# Designing a Minibinder Against a Bacterial Macro Domain

The target is a macro domain-containing protein from Bacteria, and the binder is a minibinder of 81 residues.

Target sequence: MAVKHIKGNIFNTKCQTIVNTVNCVGVMGKGIAFVHRLRYPKMYEEYKEHCKNKLIKTGSLWLYTKQENAPWILSFPTKFHWKYPSKIEWIEQGVQKFAETYEKKGITSIAFPLLGTHNGGLDTNEVKRLMDEYLGKCAIDIEIYDYDPNETDDLFALFKTKWLSLDEKIIKAETGIQPQYARKISEIIQNGEINSMITLANYDGIGEKTLEKAFGYVLNTNTLT

Starting binder sequence, the first reference: MSSFYDELQEAMRKKGLDWVPPTEEEFEEMTEEEEEKLLAIFQDPDDPIHKAFFAFFAPSSSSSDDDDWIVSDDNGNKKKR

Every structure and every outcome below is a computed prediction, and none has been tested at the bench.

## 1. Lysine in place of Phe57

The first mutation puts lysine in place of Phe57, in helix 4 of the binder. The mutant is likely on par with the reference, which stays as it is.

The change is drastic on paper, since a large aromatic side chain gives way to a long, positively charged one. However, the model cannot place either the reference or the mutant on the target with any confidence. With no dependable contacts before or after, the structures cannot say why the swap makes no difference.

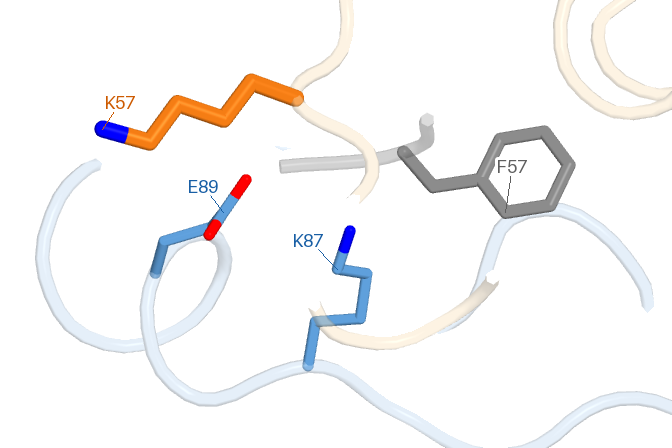
Lysine in place of Phe57, with the old binder laid onto the new pose: the old side chain is gray, the new one orange, and the target's Lys87 and Glu89 blue. Dashes in these pictures mark polar contacts in a single prediction; the text follows the consensus of the predictions, so the two can differ.

## 2. Alanine in place of Pro22, isoleucine in place of Val71

This mutant carries two mutations: alanine in place of Pro22, in a loop, and isoleucine in place of Val71, in strand 1. The sequence containing them is predicted to bind the target with unchanged tightness, so the reference is kept.

Alanine removes the rigid ring of proline, while isoleucine adds only a little hydrophobic bulk to valine. Neither position has a trustworthy placement against the target in either version, so the contacts leave the result unexplained.

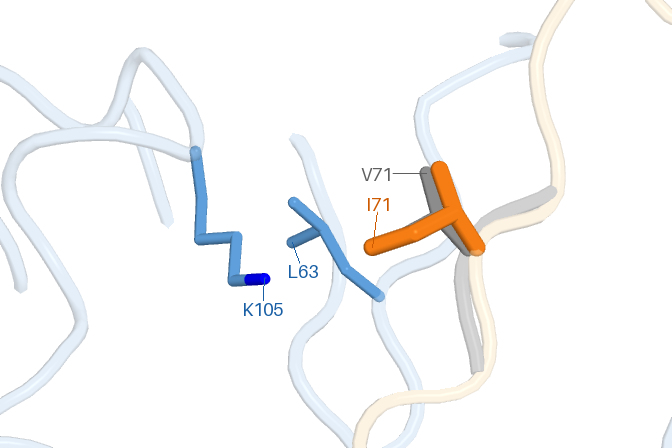
Isoleucine in place of Val71, shown with the target's Leu63 and Lys105.

## 3. Glutamate in place of Asp68

Here glutamate takes the place of Asp68, in the loop just before strand 1. Where this mutation is made, the binder's predicted affinity is preserved, and the reference does not change.

The model still offers no reliable pose for either version. The mutation is a gentle one: glutamate keeps the negative charge of aspartate and is only slightly longer. That likeness may be why the prediction does not move.

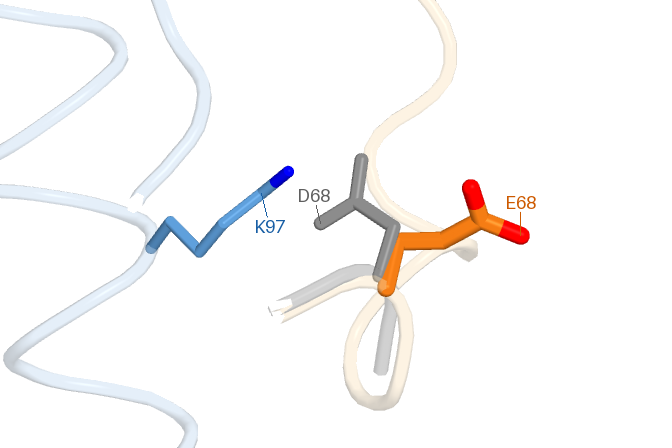
Glutamate in place of Asp68, shown with the target's Lys97.

## 4. Arginine in place of Lys79

The next mutation is arginine in place of Lys79, in the loop near the end of the binder's chain. Mutant versus reference: the two are predicted to bind the same, and the reference stays.

Once more there is no confident placement to read. Both side chains are long and positively charged, so the mutation changes little chemically, which perhaps accounts for the even result.

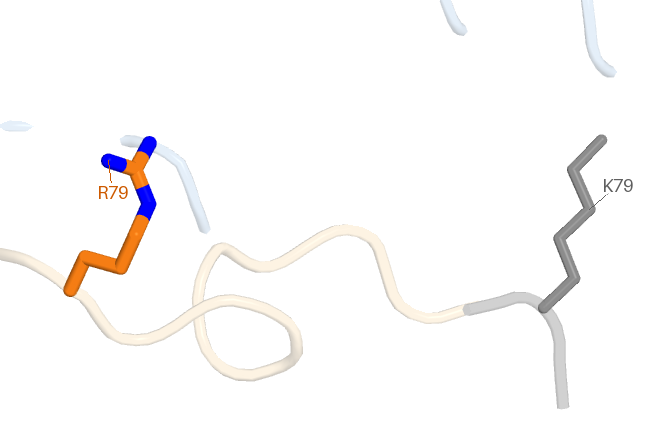
Arginine in place of Lys79, with the old binder laid onto the new pose; no target residue lies close enough to be drawn.

## 5. Valine in place of Phe57, leucine in place of Ile70

Two mutations come together: valine in place of Phe57, in helix 4, and leucine in place of Ile70, in strand 1. The interaction between the target and this mutant is predicted to benefit plainly, and the mutant becomes the new reference.

Contacts now appear where none could be trusted before. Val57 of the binder rests against the target's Phe80 and Trp90. Leu70 nestles against the target's His50, Leu55 and Trp62, and its backbone hydrogen-bonds with the backbones of the target's Leu61 and Leu63. The replaced residues are hydrophobic too, so the advantage presumably lies in size and shape rather than in greasiness alone. Nothing here separates the share of one mutation from that of the other.

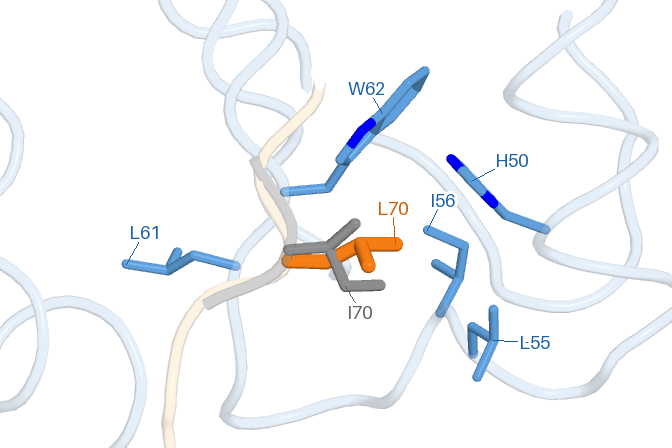
Leucine in place of Ile70, shown with the target's His50, Leu55, Ile56, Leu61 and Trp62.

## 6. Lysine in place of Asp74

This mutant has lysine in place of Asp74, in the loop that follows strand 1. It is likely on par with the reference, which is retained.

In the reference, Asp74 lies against the target's Lys66. Lys74 keeps that contact and adds a salt bridge, an attraction between opposite charges, with the target's Glu68. Elsewhere, the binder's Leu8 comes to touch the target's Tyr84. These gains bring no predicted improvement, possibly because the attraction to Glu68 is offset by repulsion between the new lysine and Lys66.

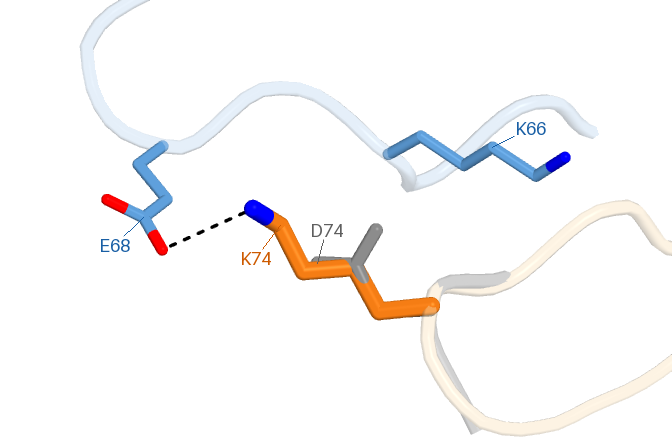
Lysine in place of Asp74, shown with the target's Lys66 and Glu68.

## 7. Histidine in place of Asp68, glycine in place of Asp73

Two loop residues change on either side of strand 1: histidine replaces Asp68, and glycine replaces Asp73. The sequence containing both is predicted to bind the target about as tightly as before, and the reference stands.

Asp68 of the reference forms a salt bridge with the target's Lys105. His68 loses it and makes only marginal contact with the target's Ser60. Gly73 keeps the same light touch on the target's Thr65 and Lys66 that Asp73 has. Nearby, the backbone of the binder's Asp74 gains a hydrogen bond to Thr65, while Asn75 touches the target's Trp72 and its side chain hydrogen-bonds to the backbone of Lys105. These new polar contacts may make up for the lost salt bridge.

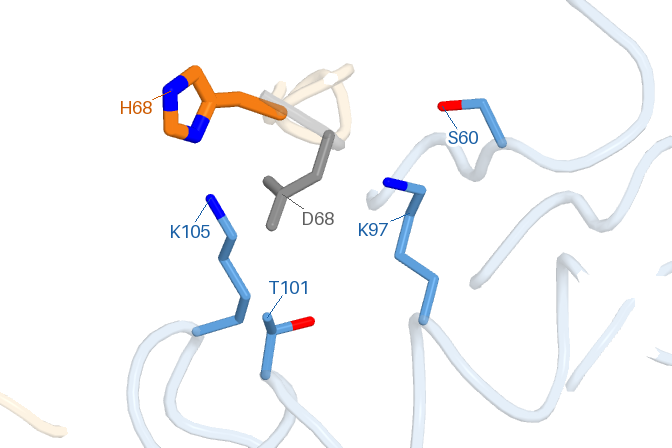
Histidine in place of Asp68, shown with the target's Ser60, Lys97, Thr101 and Lys105.

## 8. Leucine in place of Phe27

Leucine now stands in place of Phe27, in helix 2. Where this mutation is made, the binder's predicted affinity climbs by a large margin, and the mutant becomes the reference.

Phe27 rests on the target's Lys83 and Tyr84. Leu27 keeps both and adds Trp82, and its backbone gains a hydrogen bond to Lys83. Other binder residues join in: Glu28 touches Trp82, Glu35 touches Lys83, and Leu38 touches Tyr84. Both side chains are hydrophobic, so a likely reason is that the smaller leucine fits better among these target residues.

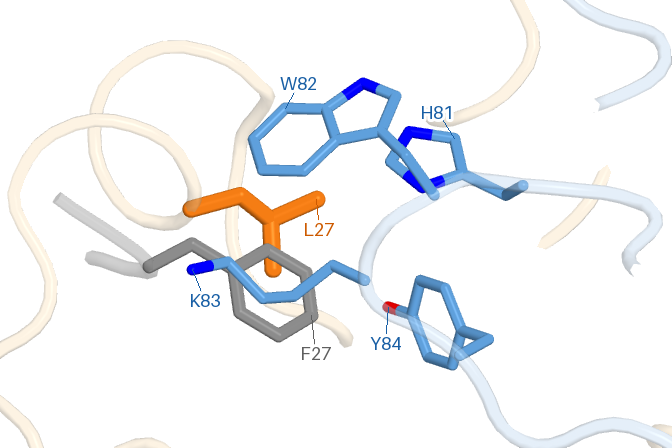
Leucine in place of Phe27, shown with the target's His81, Trp82, Lys83 and Tyr84.

## 9. Lysine in place of Phe4

In helix 1, lysine takes the place of Phe4. Mutant versus reference: the mutant is predicted to bind far more weakly, and the reference remains.

Phe4 lies against the target's Phe80, His81 and Tyr84. Lys4 keeps only Phe80 and turns up beside the target's Lys54. Some contacts form elsewhere: the binder's Trp19 meets Tyr84, Leu27 meets His81 and Phe53 meets Phe80. Others vanish, namely the hydrogen bond from Glu24 to His81 and the contacts of Leu27 and Glu28 with Trp82. The simplest inference is that a charged chain is a poor substitute for an aromatic ring among aromatic neighbors.

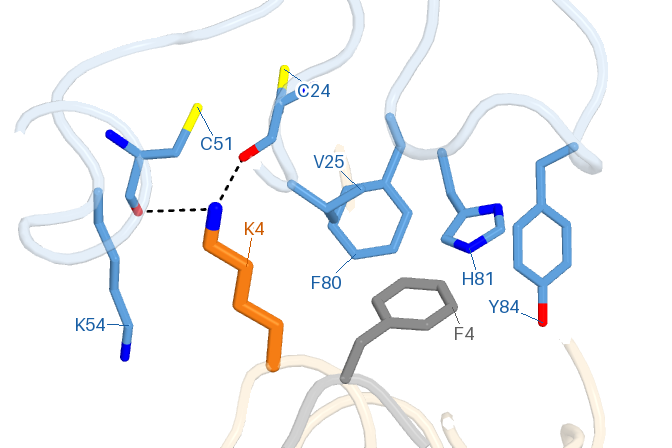
Lysine in place of Phe4, shown with the target's Cys24, Val25, Cys51, Lys54, Phe80, His81 and Tyr84.

## 10. Glutamine in place of Leu27, leucine in place of Phe54

This mutant combines glutamine in place of Leu27, in helix 2, with leucine in place of Phe54, in helix 4. The interaction between the target and the mutant is predicted to suffer badly, so the reference is unchanged.

In the reference, Leu27 touches Trp82, Lys83 and Tyr84 of the target and hydrogen-bonds to Lys83 through its backbone, while Phe54 covers the target's Pro85, Lys87 and Trp90. In the mutant, the model loses its confident placement altogether. Glutamine brings polarity to a hydrophobic contact, which may contribute, but the pair cannot be untangled.

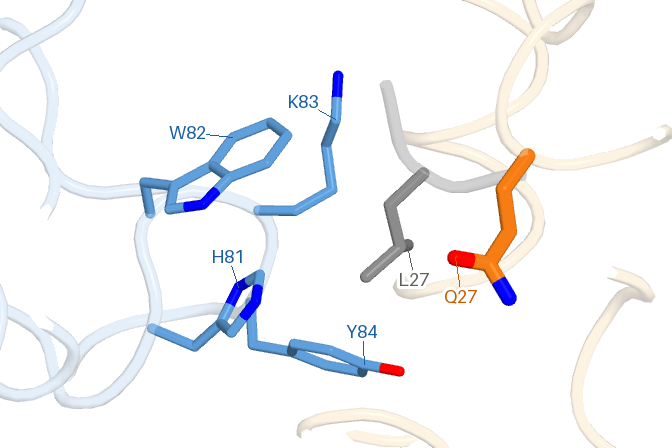
Glutamine in place of Leu27, with the mutant laid onto the earlier design's pose, shown with the target's His81, Trp82, Lys83 and Tyr84.

## 11. Threonine in place of Phe42

A single mutation in helix 3 puts threonine in place of Phe42. The mutant is likely a much poorer binder than the reference, which stays.

Phe42 touches both Tyr84 and Pro85 of the target, whereas Thr42 reaches only Pro85. Threonine is smaller, more polar and has no ring, so it probably offers too little hydrophobic surface here.

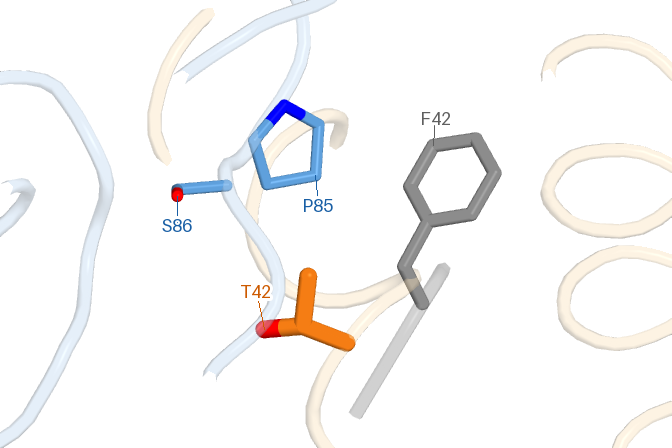
Threonine in place of Phe42, with the old binder laid onto the new pose, shown with the target's Pro85 and Ser86.

## 12. Phenylalanine in place of Leu38, methionine in place of Phe53

The next mutant has phenylalanine in place of Leu38, in helix 3, and methionine in place of Phe53, in helix 4. The sequence containing both is predicted to bind the target more loosely, by a plain margin, and the reference is kept.

The local contacts suggest otherwise. Phe38 keeps Leu38's contact with the target's Tyr84 and adds Lys83; Met53 keeps Phe53's contact with Tyr84 and adds Phe80 and Pro85. Elsewhere, the backbone hydrogen bond from Leu27 to Lys83 disappears, as does the contact between the binder's Val71 and the target's Lys105. Whether those losses account for the result is uncertain, and this mutant alone cannot show which mutation matters.

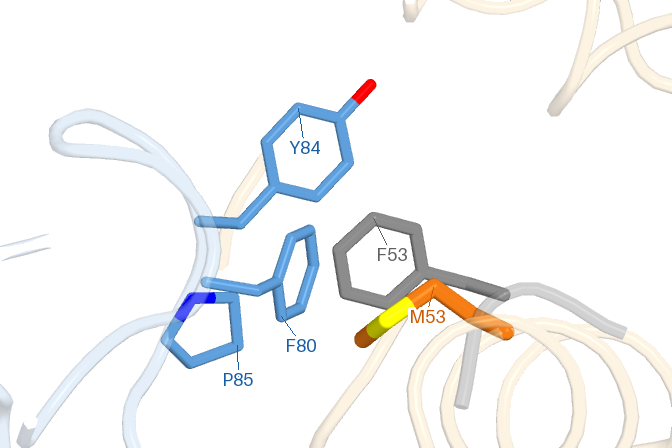
Methionine in place of Phe53, shown with the target's Phe80, Tyr84 and Pro85.

## 13. Tryptophan in place of Leu38, isoleucine in place of Phe53

The same two positions change again, now to tryptophan in place of Leu38 and isoleucine in place of Phe53. Where these mutations are made, the binder's predicted affinity slips a long way, and the reference holds.

Leu38 and Phe53 both touch the target's Tyr84 in the reference. The mutant has no confident pose from which to read their replacements. Tryptophan is much bulkier than leucine, and isoleucine lacks phenylalanine's ring; either could be at fault, and nothing here tells them apart.

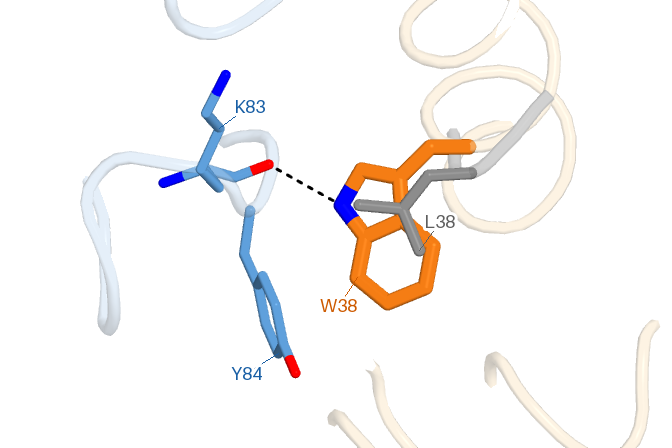
Tryptophan in place of Leu38, shown with the target's Lys83 and Tyr84.

## 14. Arginine in place of Glu35, glycine in place of Leu70

Arginine replaces Glu35, in helix 3, and glycine replaces Leu70, in strand 1. Mutant versus reference: the mutant is predicted to bind far more weakly, and the reference stays.

Glu35 forms a salt bridge with the target's Lys83. Arg35 gives that up and sits near the like-charged Lys79 of the target, though it still touches Lys83 and hydrogen-bonds to the target's Asn119 and to the backbone of Lys83. Gly70 keeps the backbone hydrogen bonds with Leu61 and Leu63 but loses the contacts with His50 and Trp62. Farther off, Leu27 parts from Trp82, and Ser72 loses both its hydrogen bond to Trp62 and its contact with it. The likeliest reading is a combined loss of charge pairing and hydrophobic contact, in unknown proportions.

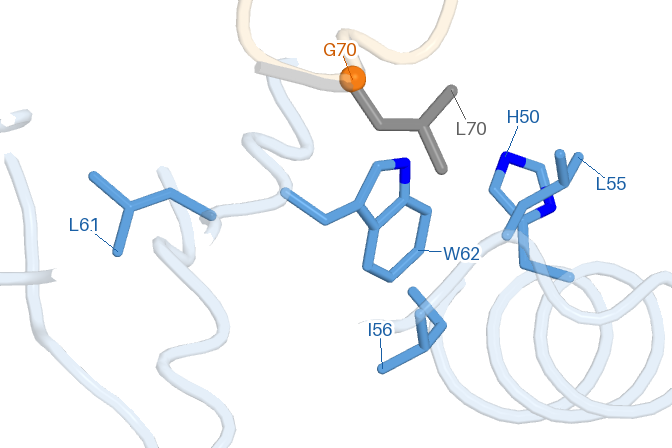
Glycine in place of Leu70, shown with the target's His50, Leu55, Ile56, Leu61 and Trp62.

## 15. Phenylalanine in place of Leu38

Phenylalanine in place of Leu38, in helix 3, now appears on its own. The interaction between the target and this mutant is predicted to benefit plainly, and the mutant becomes the reference.

Phe38 keeps the contact with the target's Tyr84 and adds Lys83, while the binder's Phe53 gains Pro85. The larger aromatic side chain probably offers more surface to these neighbors. The comparison also clarifies the earlier pairing with methionine at position 53: since Phe38 helps alone, the methionine is the likely source of that mutant's weakness.

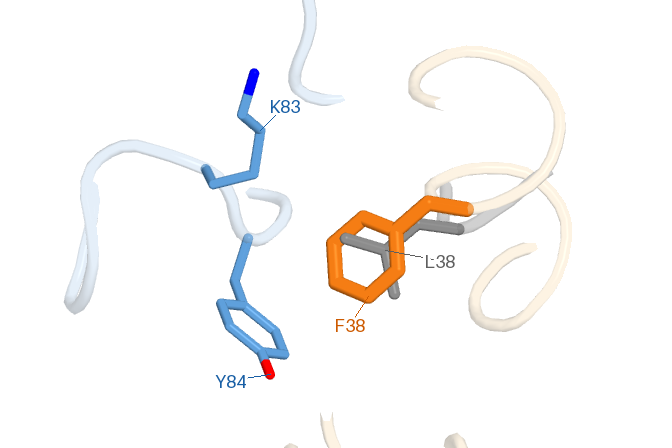
Phenylalanine in place of Leu38, shown with the target's Lys83 and Tyr84.

## The final design

The last mutant is the best overall, and it is predicted to bind far better than the starting design. It carries Leu27, Phe38, Val57 and Leu70.

Final binder sequence: MSSFYDELQEAMRKKGLDWVPPTEEELEEMTEEEEEKFLAIFQDPDDPIHKAFFAFVAPSSSSSDDDDWLVSDDNGNKKKR

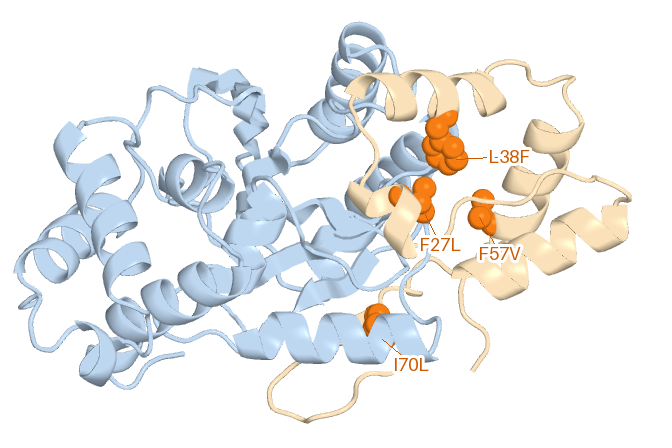
The whole final complex, with the target in pale blue, the binder in pale orange, and the side chains that differ from the start as orange spheres.

## What this target wants from a binder

The predictions favor a hydrophobic, largely aromatic face against the target's stretch from Phe80 to Pro85 and nearby Trp90. In the binder, Phe4, Leu27, Phe38, Phe42, Phe53, Phe54 and Val57 supply it. Lysine at position 4 and threonine at position 42 each do great harm alone. Position 27 favors leucine over phenylalanine, and glutamine there is suspect, though it was tried only alongside a change at Phe54. Position 38 favors phenylalanine over leucine; tryptophan remains doubtful because it came with isoleucine at position 53, where phenylalanine looks the safest choice.

The second region is the target's strand from Leu61 to Thr65. Binder strand 1 pairs with it through backbone hydrogen bonds, and Leu70 adds hydrophobic contact with His50 and Trp62. Next to it, Trp69 fills a largely hydrophobic site that includes Leu61, Leu63, Leu74 and Phe98, and Ser72 hydrogen-bonds to Glu46, His50 and Trp62. Neither residue was varied, so their importance is inferred from contacts alone.

Charge should complement the target's lysines: Glu7 pairs with Lys54, and Glu35 with Lys83. Arginine at position 35 and glycine at position 70 are best avoided, though they were tested only together. The loop positions 68, 73 and 74 appear tolerant, and a new salt bridge there earns no predicted gain. Effort is better spent on the hydrophobic face.